# Reading the interface between a minibinder and a response regulator domain

The target was a response regulatory domain-containing protein, or possibly one domain of it: MARILIVDDSPADLKFMEAALKGTSHSVTALNDPAQVEAVADQMRPDLLLVDVVMPGRNGYEVVRGLRRQPGMEALKVVFVSSKGNETDVKWGLRQGADDYIVKPYTPEQVLGVVNRLIG

The starting design was a minibinder of 82 residues: GLEELVKKYYELYEELEEYFDEGDEDGLSDALYEFNQSYDDEDLRLLIFEFYLEFMEEFEKGNKKNAEKAGEKFLKKIKARQ

The two are predicted to dock like this:
Amino acid sequence: MARILIVDDSPADLKFMEAALKGTSHSVTALNDPAQVEAVADQMRPDLLLVDVVMPGRNGYEVVRGLRRQPGMEALKVVFVSSKGNETDVKWGLRQGADDYIVKPYTPEQVLGVVNRLIG
Amino acid sequence: GLEELVKKYYELYEELEEYFDEGDEDGLSDALYEFNQSYDDEDLRLLIFEFYLEFMEEFEKGNKKNAEKAGEKFLKKIKARQ
């Protein structure tokens, strides 16, 4: 059992990701306000972050930078989930320290595959 | 076109120099990301990504002259495309 934090400003995308993970033994916390990520992560101490890149006010790269500054976040696995799926989009995400990158639209099987590979 | 791209590059570089002098890594990374995102041409976006990698490496070393050479290399590559 691992702790998964999903962050996306789209309620529909959050619900889809929650449903994709529902059959797992993992604890899932959904957050649609990227400004609160550090506070929520401090409370729940995630093992895996699934975060959208394109969000108003604070994008996924800014979120990951903020989390990496917190103590104890060095081992956090990060996956970007984004409609931006061109080669350079993926390269930018991986250069920002992501462990993997999922392009929207995705299937539950794609998410579960990434989750199983990164956290078991 | 090329003329517009070169103009945008020099506008960007003024911003990069300020962030470099301030030691603002986040500002540098964000400015270069936005420059990349203003274009749809994937081959150009790859060249911008290569510029970003070289520039940030020299920033981490604190070598402003070598960071500028990364930009000069980028300019040569985009001119060679035309």
């Amino acid at each position: 059992m691992a702790r998964i934090l999903i962050v996306d400003d789209s309620p529909a995308d959050l619900k889809f990701m929650e449903a994709a993970l529902k059959g797992t033994s993992h604890s899932v916390t959904a957050l649609n306000d990227p400004a609160q990520v550090e506070a929520v992560a401090d409370q729940m101490r995630p093992d895996l972050l699934l975060v959208d890149v394109v969000m108003p006010g604070r994008n996924g790269y800014e979120v990951v930078r903020g989390l990496r500054r917190q103590p104890g976040m060095e081992a956090l696995k990060v996956v970007f989930v984004s409609s931006k799926g061109n080669e350079t989009d993926v390269k930018w995400g991986l250069r920002q320290g992501a462990d993997d990158y999922i392009v929207k639209p995705y299937t539950p099987e794609q998410v579960l595959g990434v989750v199983n590979r990164l956290i078991g | 076109g090329l003329e517009e791209l070169v103009k945008k590059y020099y506008e960007l570089y003024e911003e990069l120099e300020e962030y470099f002098d301030e030691g603002d890594e986040d500002g540098l990374s964000d400015a270069l990301y936005e420059f990349n995102q203003s274009y749809d041409d994937e081959d150009l976006r790859l060249l911008i990504f290569e510029f970003y990698l070289e520039f940030m490496e020299e920033f981490e070393k604190g070598n402003k002259k070598n960071a500028e050479k990364a930009g000069e290399k980028f300019l040569k590559k985009i001119k060679a495309r035309q």

The site ran from the target's Tyr61, Arg65 and Arg69, across loop residues Lys84 and Asn86, to a helical stretch bearing Glu87, Thr88, Asp89, Lys91, Trp92, Arg95 and Gln96. The binder faced it with its second and third helices.

All structures and binding effects here were computed rather than measured, and experiments might disagree. Each variant carried one swap in the binder and was compared with the best design so far.

## Helix 3 along the target's Thr88, Lys91 and Arg95

The first swap, p.Leu53Glu, replaced a leucine that rested against the target's Arg95. This variant was predicted to bind more tightly and became the best design so far. Glu53 only grazed the arginine and formed no salt bridge, so direct contacts did not explain the gain. A negative charge near a basic patch may have helped at longer range.

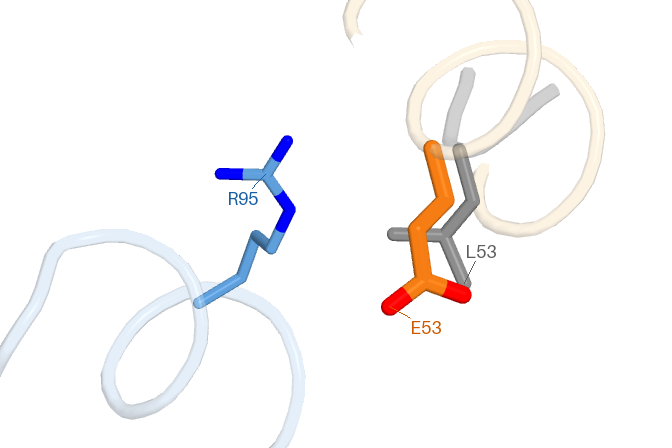
The p.Leu53Glu swap beside the target's Arg95, with the old side chain in gray, the new one in orange and the target in blue. Only one of the repeated predictions is pictured each time, with dashes for its possible hydrogen bonds; some don't hold up in repeat predictions, and the text doesn't count them.

On the same helix, p.Leu46Thr changed a leucine lying against the target's Thr88 and Lys91. The swap was expected to reduce affinity, and Leu46 stayed. Thr46 made only a glancing contact with Thr88, and the binder's Glu42 lost its hydrogen bond to the backbone of target Glu87. Threonine was probably too short to fill the space.

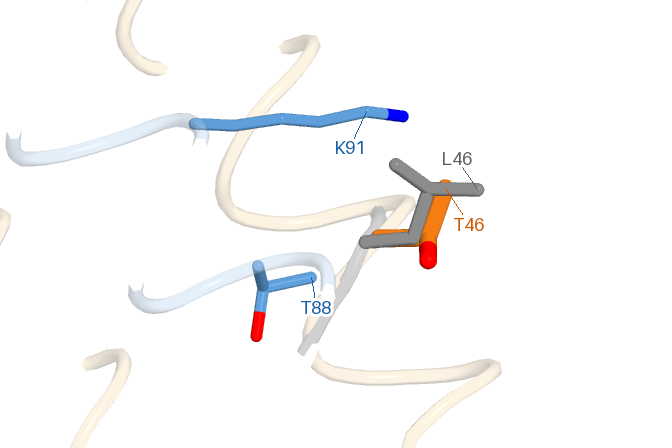
The p.Leu46Thr swap with the target's Thr88 and Lys91.

## Helix 2 at the target's Arg65 and Arg69

With p.Asp26Leu, a hydrophobic residue replaced an aspartate that leaned on the target's Arg65 and formed salt bridges with Arg65 and Arg69. Predicted binding was far weaker, so the swap was dropped. Leucine still touched Arg65 but could not pair with either charge, which suggested that the aspartate's charge mattered more than its bulk.

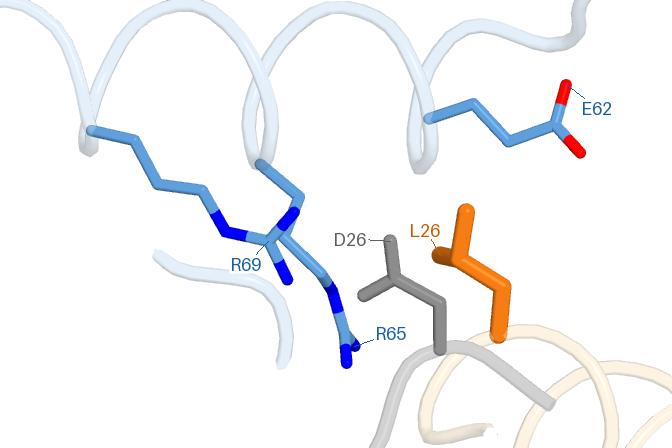
The p.Asp26Leu swap near the target's Glu62, Arg65 and Arg69.

## Helix 3 around the target's Thr88

Next came p.Glu42Phe. The glutamate sat against the target's Asn86 and Thr88, hydrogen bonding to the backbone of Glu87 and Thr88 and to the Thr88 side chain, despite the nearby negative charge of Glu87. The swap was expected to reduce affinity sharply and was not kept. The binder could no longer be placed reliably on the target. A phenyl ring cannot make those hydrogen bonds, and it may also have been too bulky.

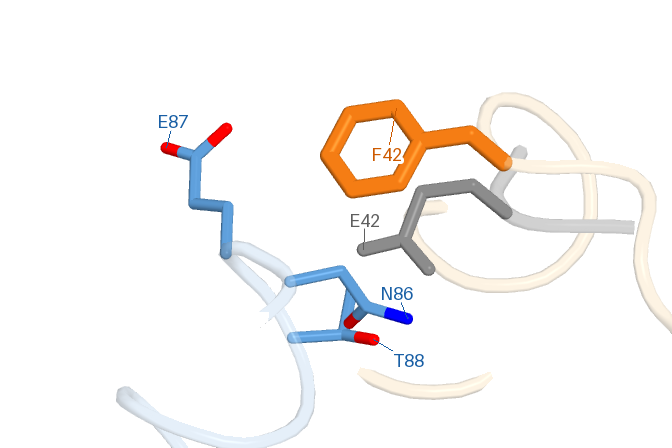
The p.Glu42Phe swap with the target's Asn86, Glu87 and Thr88.

One turn along, p.Arg45Tyr exchanged an arginine that lay across the target's Thr88 and made a salt bridge with Asp89. The variant was predicted to bind much more weakly, and Arg45 remained. No dependable bound arrangement emerged. Plausibly, the lost charge was compounded by a rigid ring where a flexible chain had fitted.

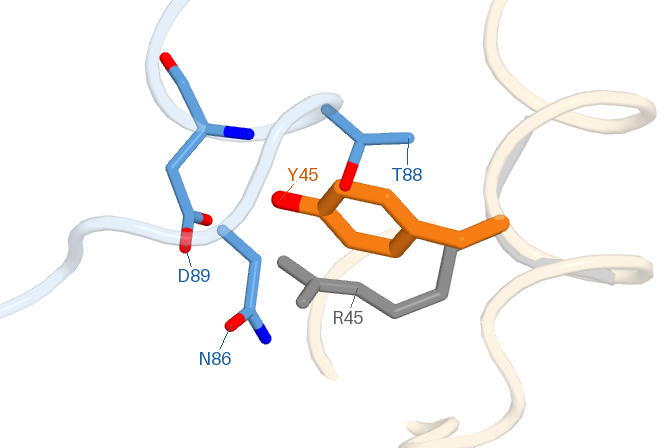
The p.Arg45Tyr variant laid onto the earlier design's pose, with the target's Asn86, Thr88 and Asp89.

In p.Arg45Met, the same arginine, with its contacts to target Thr88 and Asp89, gave way to a flexible, neutral chain. Modelled affinity fell, and the variant was set aside. Methionine kept the Thr88 contact, but the salt bridge went, as did the hydrogen bonds from binder Glu42 to target Glu87 and Thr88. The arginine therefore seemed both to pair with a charge and to help hold its neighbour in position.

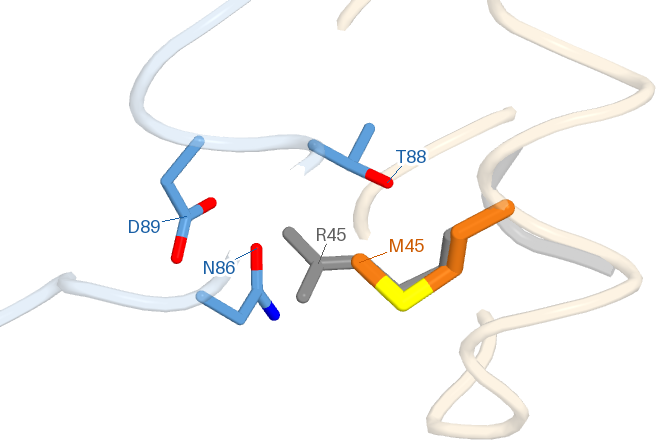
The p.Arg45Met swap with the target's Asn86, Thr88 and Asp89.

The swap p.Glu42Ser put a small polar residue in place of the glutamate that hydrogen bonded to the target's Glu87 and Thr88. Much weaker binding was predicted, and the glutamate stayed. Ser42 made no lasting contact, while the binder's Arg45 came away from target Thr88 and its Leu46 from target Lys91. Serine can form hydrogen bonds, but here it apparently lacked the reach.

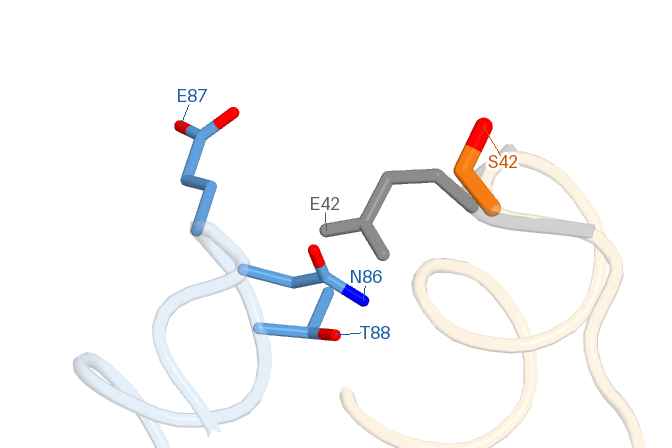
The p.Glu42Ser swap beside the target's Asn86, Glu87 and Thr88.

## Both helices around the target's Trp92

On helix 2, p.Tyr33Phe removed the hydroxyl from a tyrosine nestled against the target's Tyr61 and Trp92. This was expected to reduce affinity greatly, and Tyr33 was retained. The variant had no trustworthy placement on the target. The tyrosine's contacts did not explain so large an effect, since they included no hydrogen bond across the interface, although the hydroxyl may have suited partly polar surroundings.

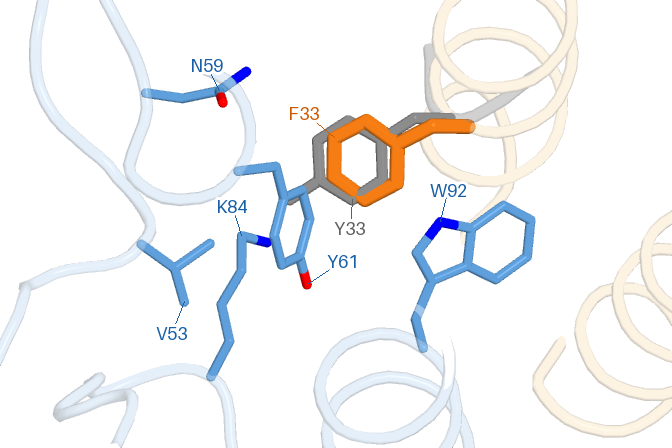
The p.Tyr33Phe swap among the target's Val53, Asn59, Tyr61, Lys84 and Trp92.

A turn earlier, p.Ser29Thr added a methyl group to a serine that only brushed the target's Arg65 and Gln96. The swap was expected to enhance affinity, and it joined Glu53 in the best design so far. Thr29 lightly touched the same residues and now Trp92 as well. The methyl may have filled a little empty space, though such faint contacts left the reason uncertain.

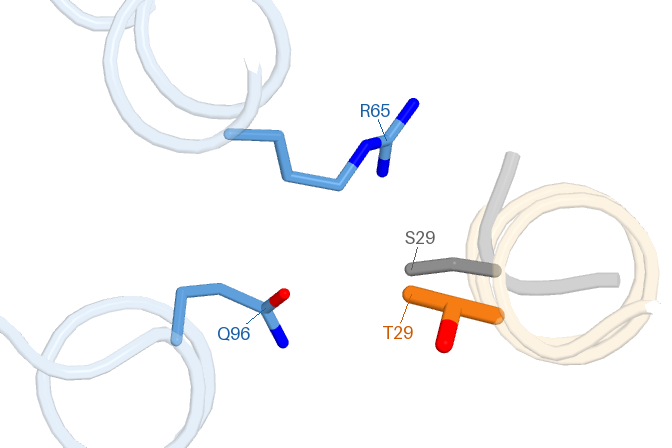
The p.Ser29Thr swap with the target's Arg65 and Gln96.

Across on helix 3, p.Phe49Glu put an acid in place of a ring that pressed against the target's Lys91, Trp92 and Arg95. This variant was predicted to bind far more weakly and was discarded. Its position on the target was uncertain. Lysine and arginine have long hydrocarbon stems as well as charged tips, and together with tryptophan they probably offered a largely nonpolar surface here.

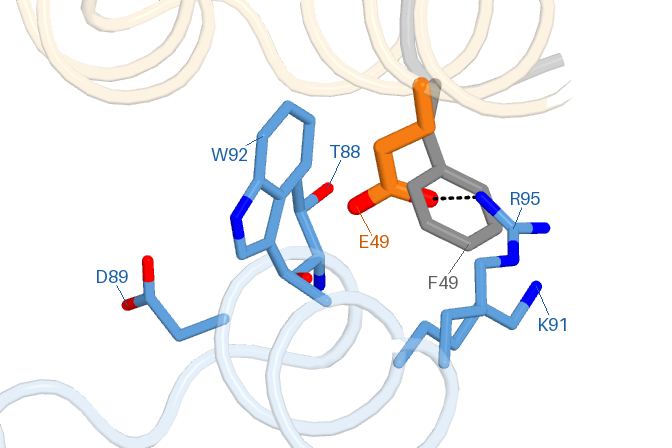
The p.Phe49Glu swap with the target's Thr88, Asp89, Lys91, Trp92 and Arg95.

## The binder's acidic residues at positions 26 and 42

The swap p.Asp26Leu came up again, now alongside Thr29, removing the aspartate paired with the target's Arg65 and Arg69. Computed affinity dropped steeply, and Asp26 stayed. As before, leucine lay against Arg65 without the salt bridges, and the nearby threonine evidently did not make up for them.

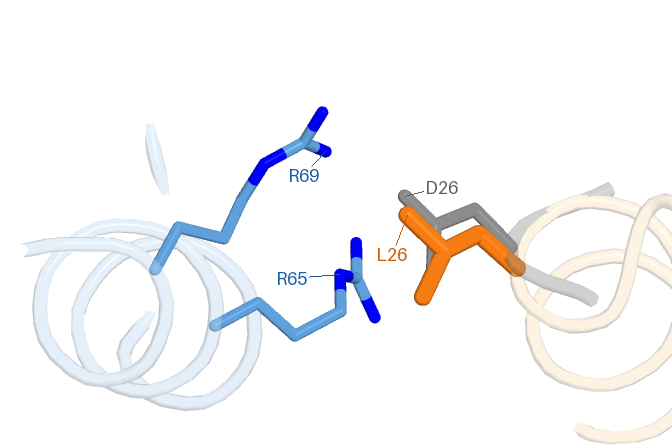
The p.Asp26Leu swap with the target's Arg65 and Arg69.

Also in the design carrying Thr29, p.Glu42Ser shortened the glutamate that engaged the target's Asn86, Glu87 and Thr88. The prediction was for much weaker binding, so the best design so far stood. Serine again found no stable partner, and this time the binder's Arg45 sat near the like charge of target Lys84. The lost glutamate contacts, common to both serine variants, were the likelier cause.

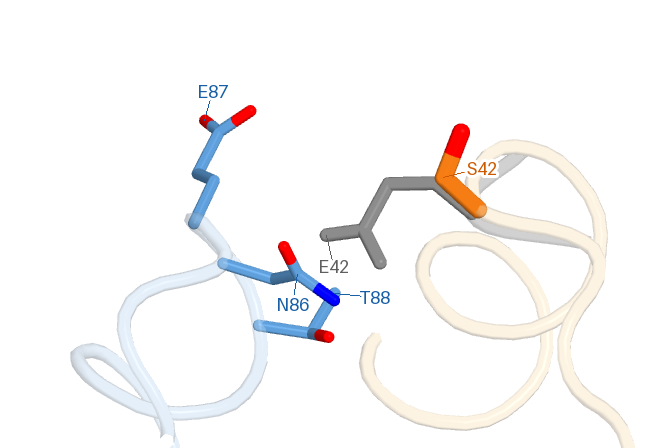
The p.Glu42Ser swap and the target's Asn86, Glu87 and Thr88.

## The surface from the target's Lys91 to Arg95

With p.Phe49Val, a small branched hydrophobe replaced the ring that met the target's Lys91, Trp92 and Arg95. A large loss of affinity was expected, and the swap was not carried forward. No bound arrangement could be assigned with confidence. Hydrophobicity alone seemed insufficient, perhaps because valine could not span the surface that the ring had covered.

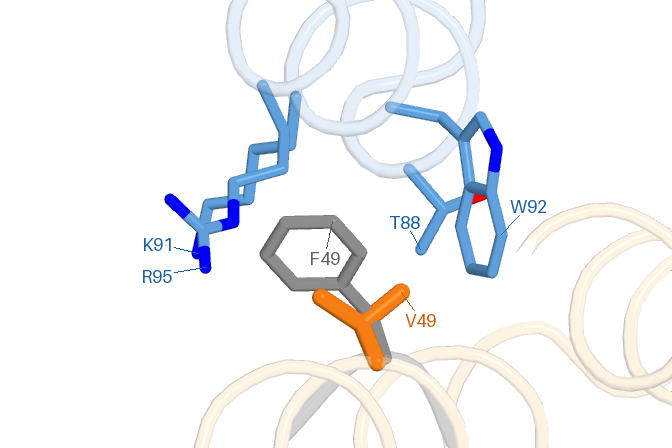
The p.Phe49Val swap with the target's Thr88, Lys91, Trp92 and Arg95.

Then p.Phe49Asp placed a short acid where that ring had touched target Lys91, Trp92 and Arg95. It was predicted to bind far more weakly, leaving Phe49 in place. Once more the binder's placement was unresolved. Glutamate, valine and aspartate all lack a broad aromatic face, which was the simplest reading of their shared outcome.

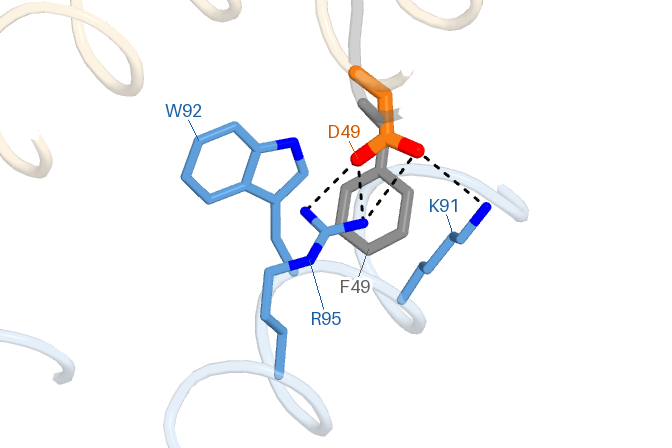
The p.Phe49Asp swap beside the target's Lys91, Trp92 and Arg95.

Back on helix 2, p.Asn36Leu changed an asparagine resting on the target's Trp92. Tighter binding was predicted, and Leu36 entered the best design so far. Leucine kept the tryptophan contact, although the binder's Gln37 lost its hydrogen bond to target Lys84. A nonpolar side chain probably suited the indole ring better than an amide did, and leucine's preference for helices may also have helped.

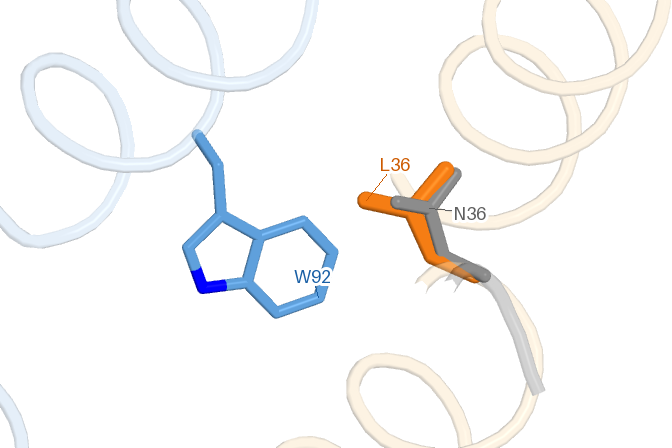
The p.Asn36Leu swap with the target's Trp92.

On helix 3, p.Glu57Asp shortened a glutamate that had no consistent contact with the target. Predicted affinity was essentially unchanged, and Glu57 stayed. Asp57 did form a salt bridge with the target's Arg95. Its benefit may have been offset by the cost of shedding water or by aspartate's poorer fit in a helix.

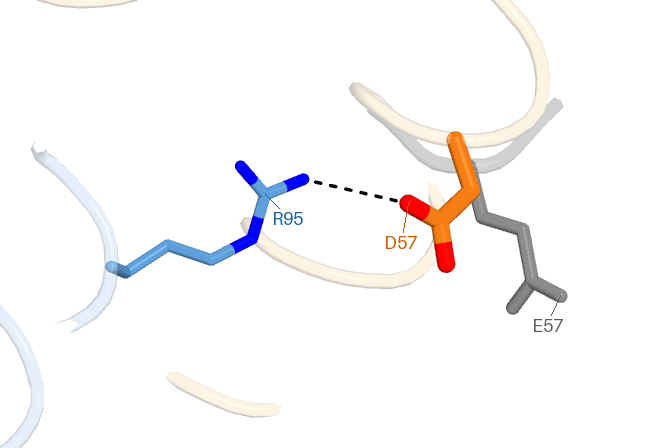
The p.Glu57Asp swap with the target's Arg95.

## Helix 2 at the target's Glu62 and Arg65

The swap p.Asp30Asn neutralized an aspartate that formed a salt bridge with the target's Arg65. It was expected to reduce affinity and was not adopted. Asn30 hydrogen bonded to target Glu62 and Arg65 and rested against Glu62. The binder's Thr29 settled onto Arg65, while its Asp26 lost close packing there and its Leu46 came off target Glu87. The new neutral contacts apparently did not repay the lost charge pair.

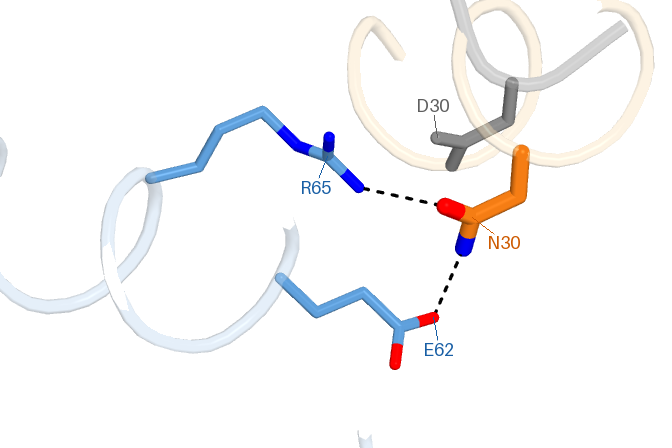
The p.Asp30Asn swap with the target's Glu62 and Arg65.

## The whole interface

The best design overall combined p.Leu53Glu, p.Ser29Thr and p.Asn36Leu: GLEELVKKYYELYEELEEYFDEGDEDGLTDALYEFLQSYDDEDLRLLIFEFYEEFMEEFEKGNKKNAEKAGEKFLKKIKARQ

It was predicted to bind far more tightly than the starting design, and its interface was modelled with confidence.

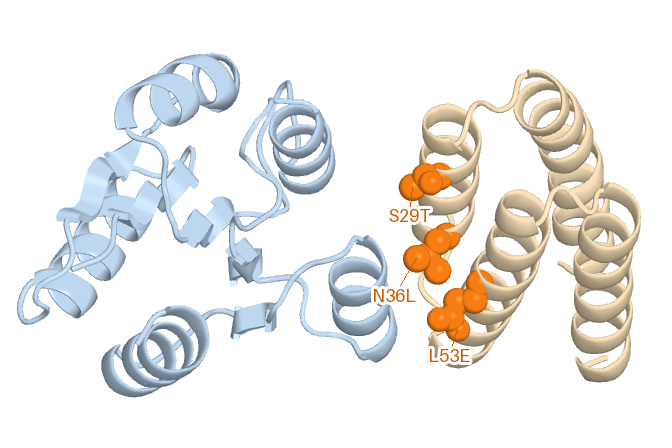
The final complex, with the target in pale blue, the binder in pale orange and the side chains that differ from the start as orange spheres.

The predictions favored a binder that surrounded the target's Trp92 with aromatic and nonpolar side chains: tyrosine at position 33, phenylalanine at 49 and leucine at 36, with threonine at 29 on the margin. Leucine at 46 extended this surface toward the target's Thr88 and Lys91. The binder's Tyr52 also lay against target Trp92 and Arg95 and hydrogen bonded to Gln96, and its Glu60 paired with Arg95, but neither position was varied.

Around that centre, the predictions favored matched charges and sufficient reach. Binder aspartates at 26 and 30 met the target's Arg65, with Asp26 also reaching Arg69, and a glutamate at 53 sat near target Arg95. An arginine at 45 paired with target Asp89, while a glutamate at 42 hydrogen bonded to the target's backbone at Glu87 and Thr88.

They disfavored removing the charges at 26, 30, 42 or 45, shortening Leu46, trading the Phe49 ring for a small or acidic side chain, and even deleting the Tyr33 hydroxyl. The predicted gains came from refining modest contacts while leaving those positions intact, and a new salt bridge or hydrogen bond was not in itself enough.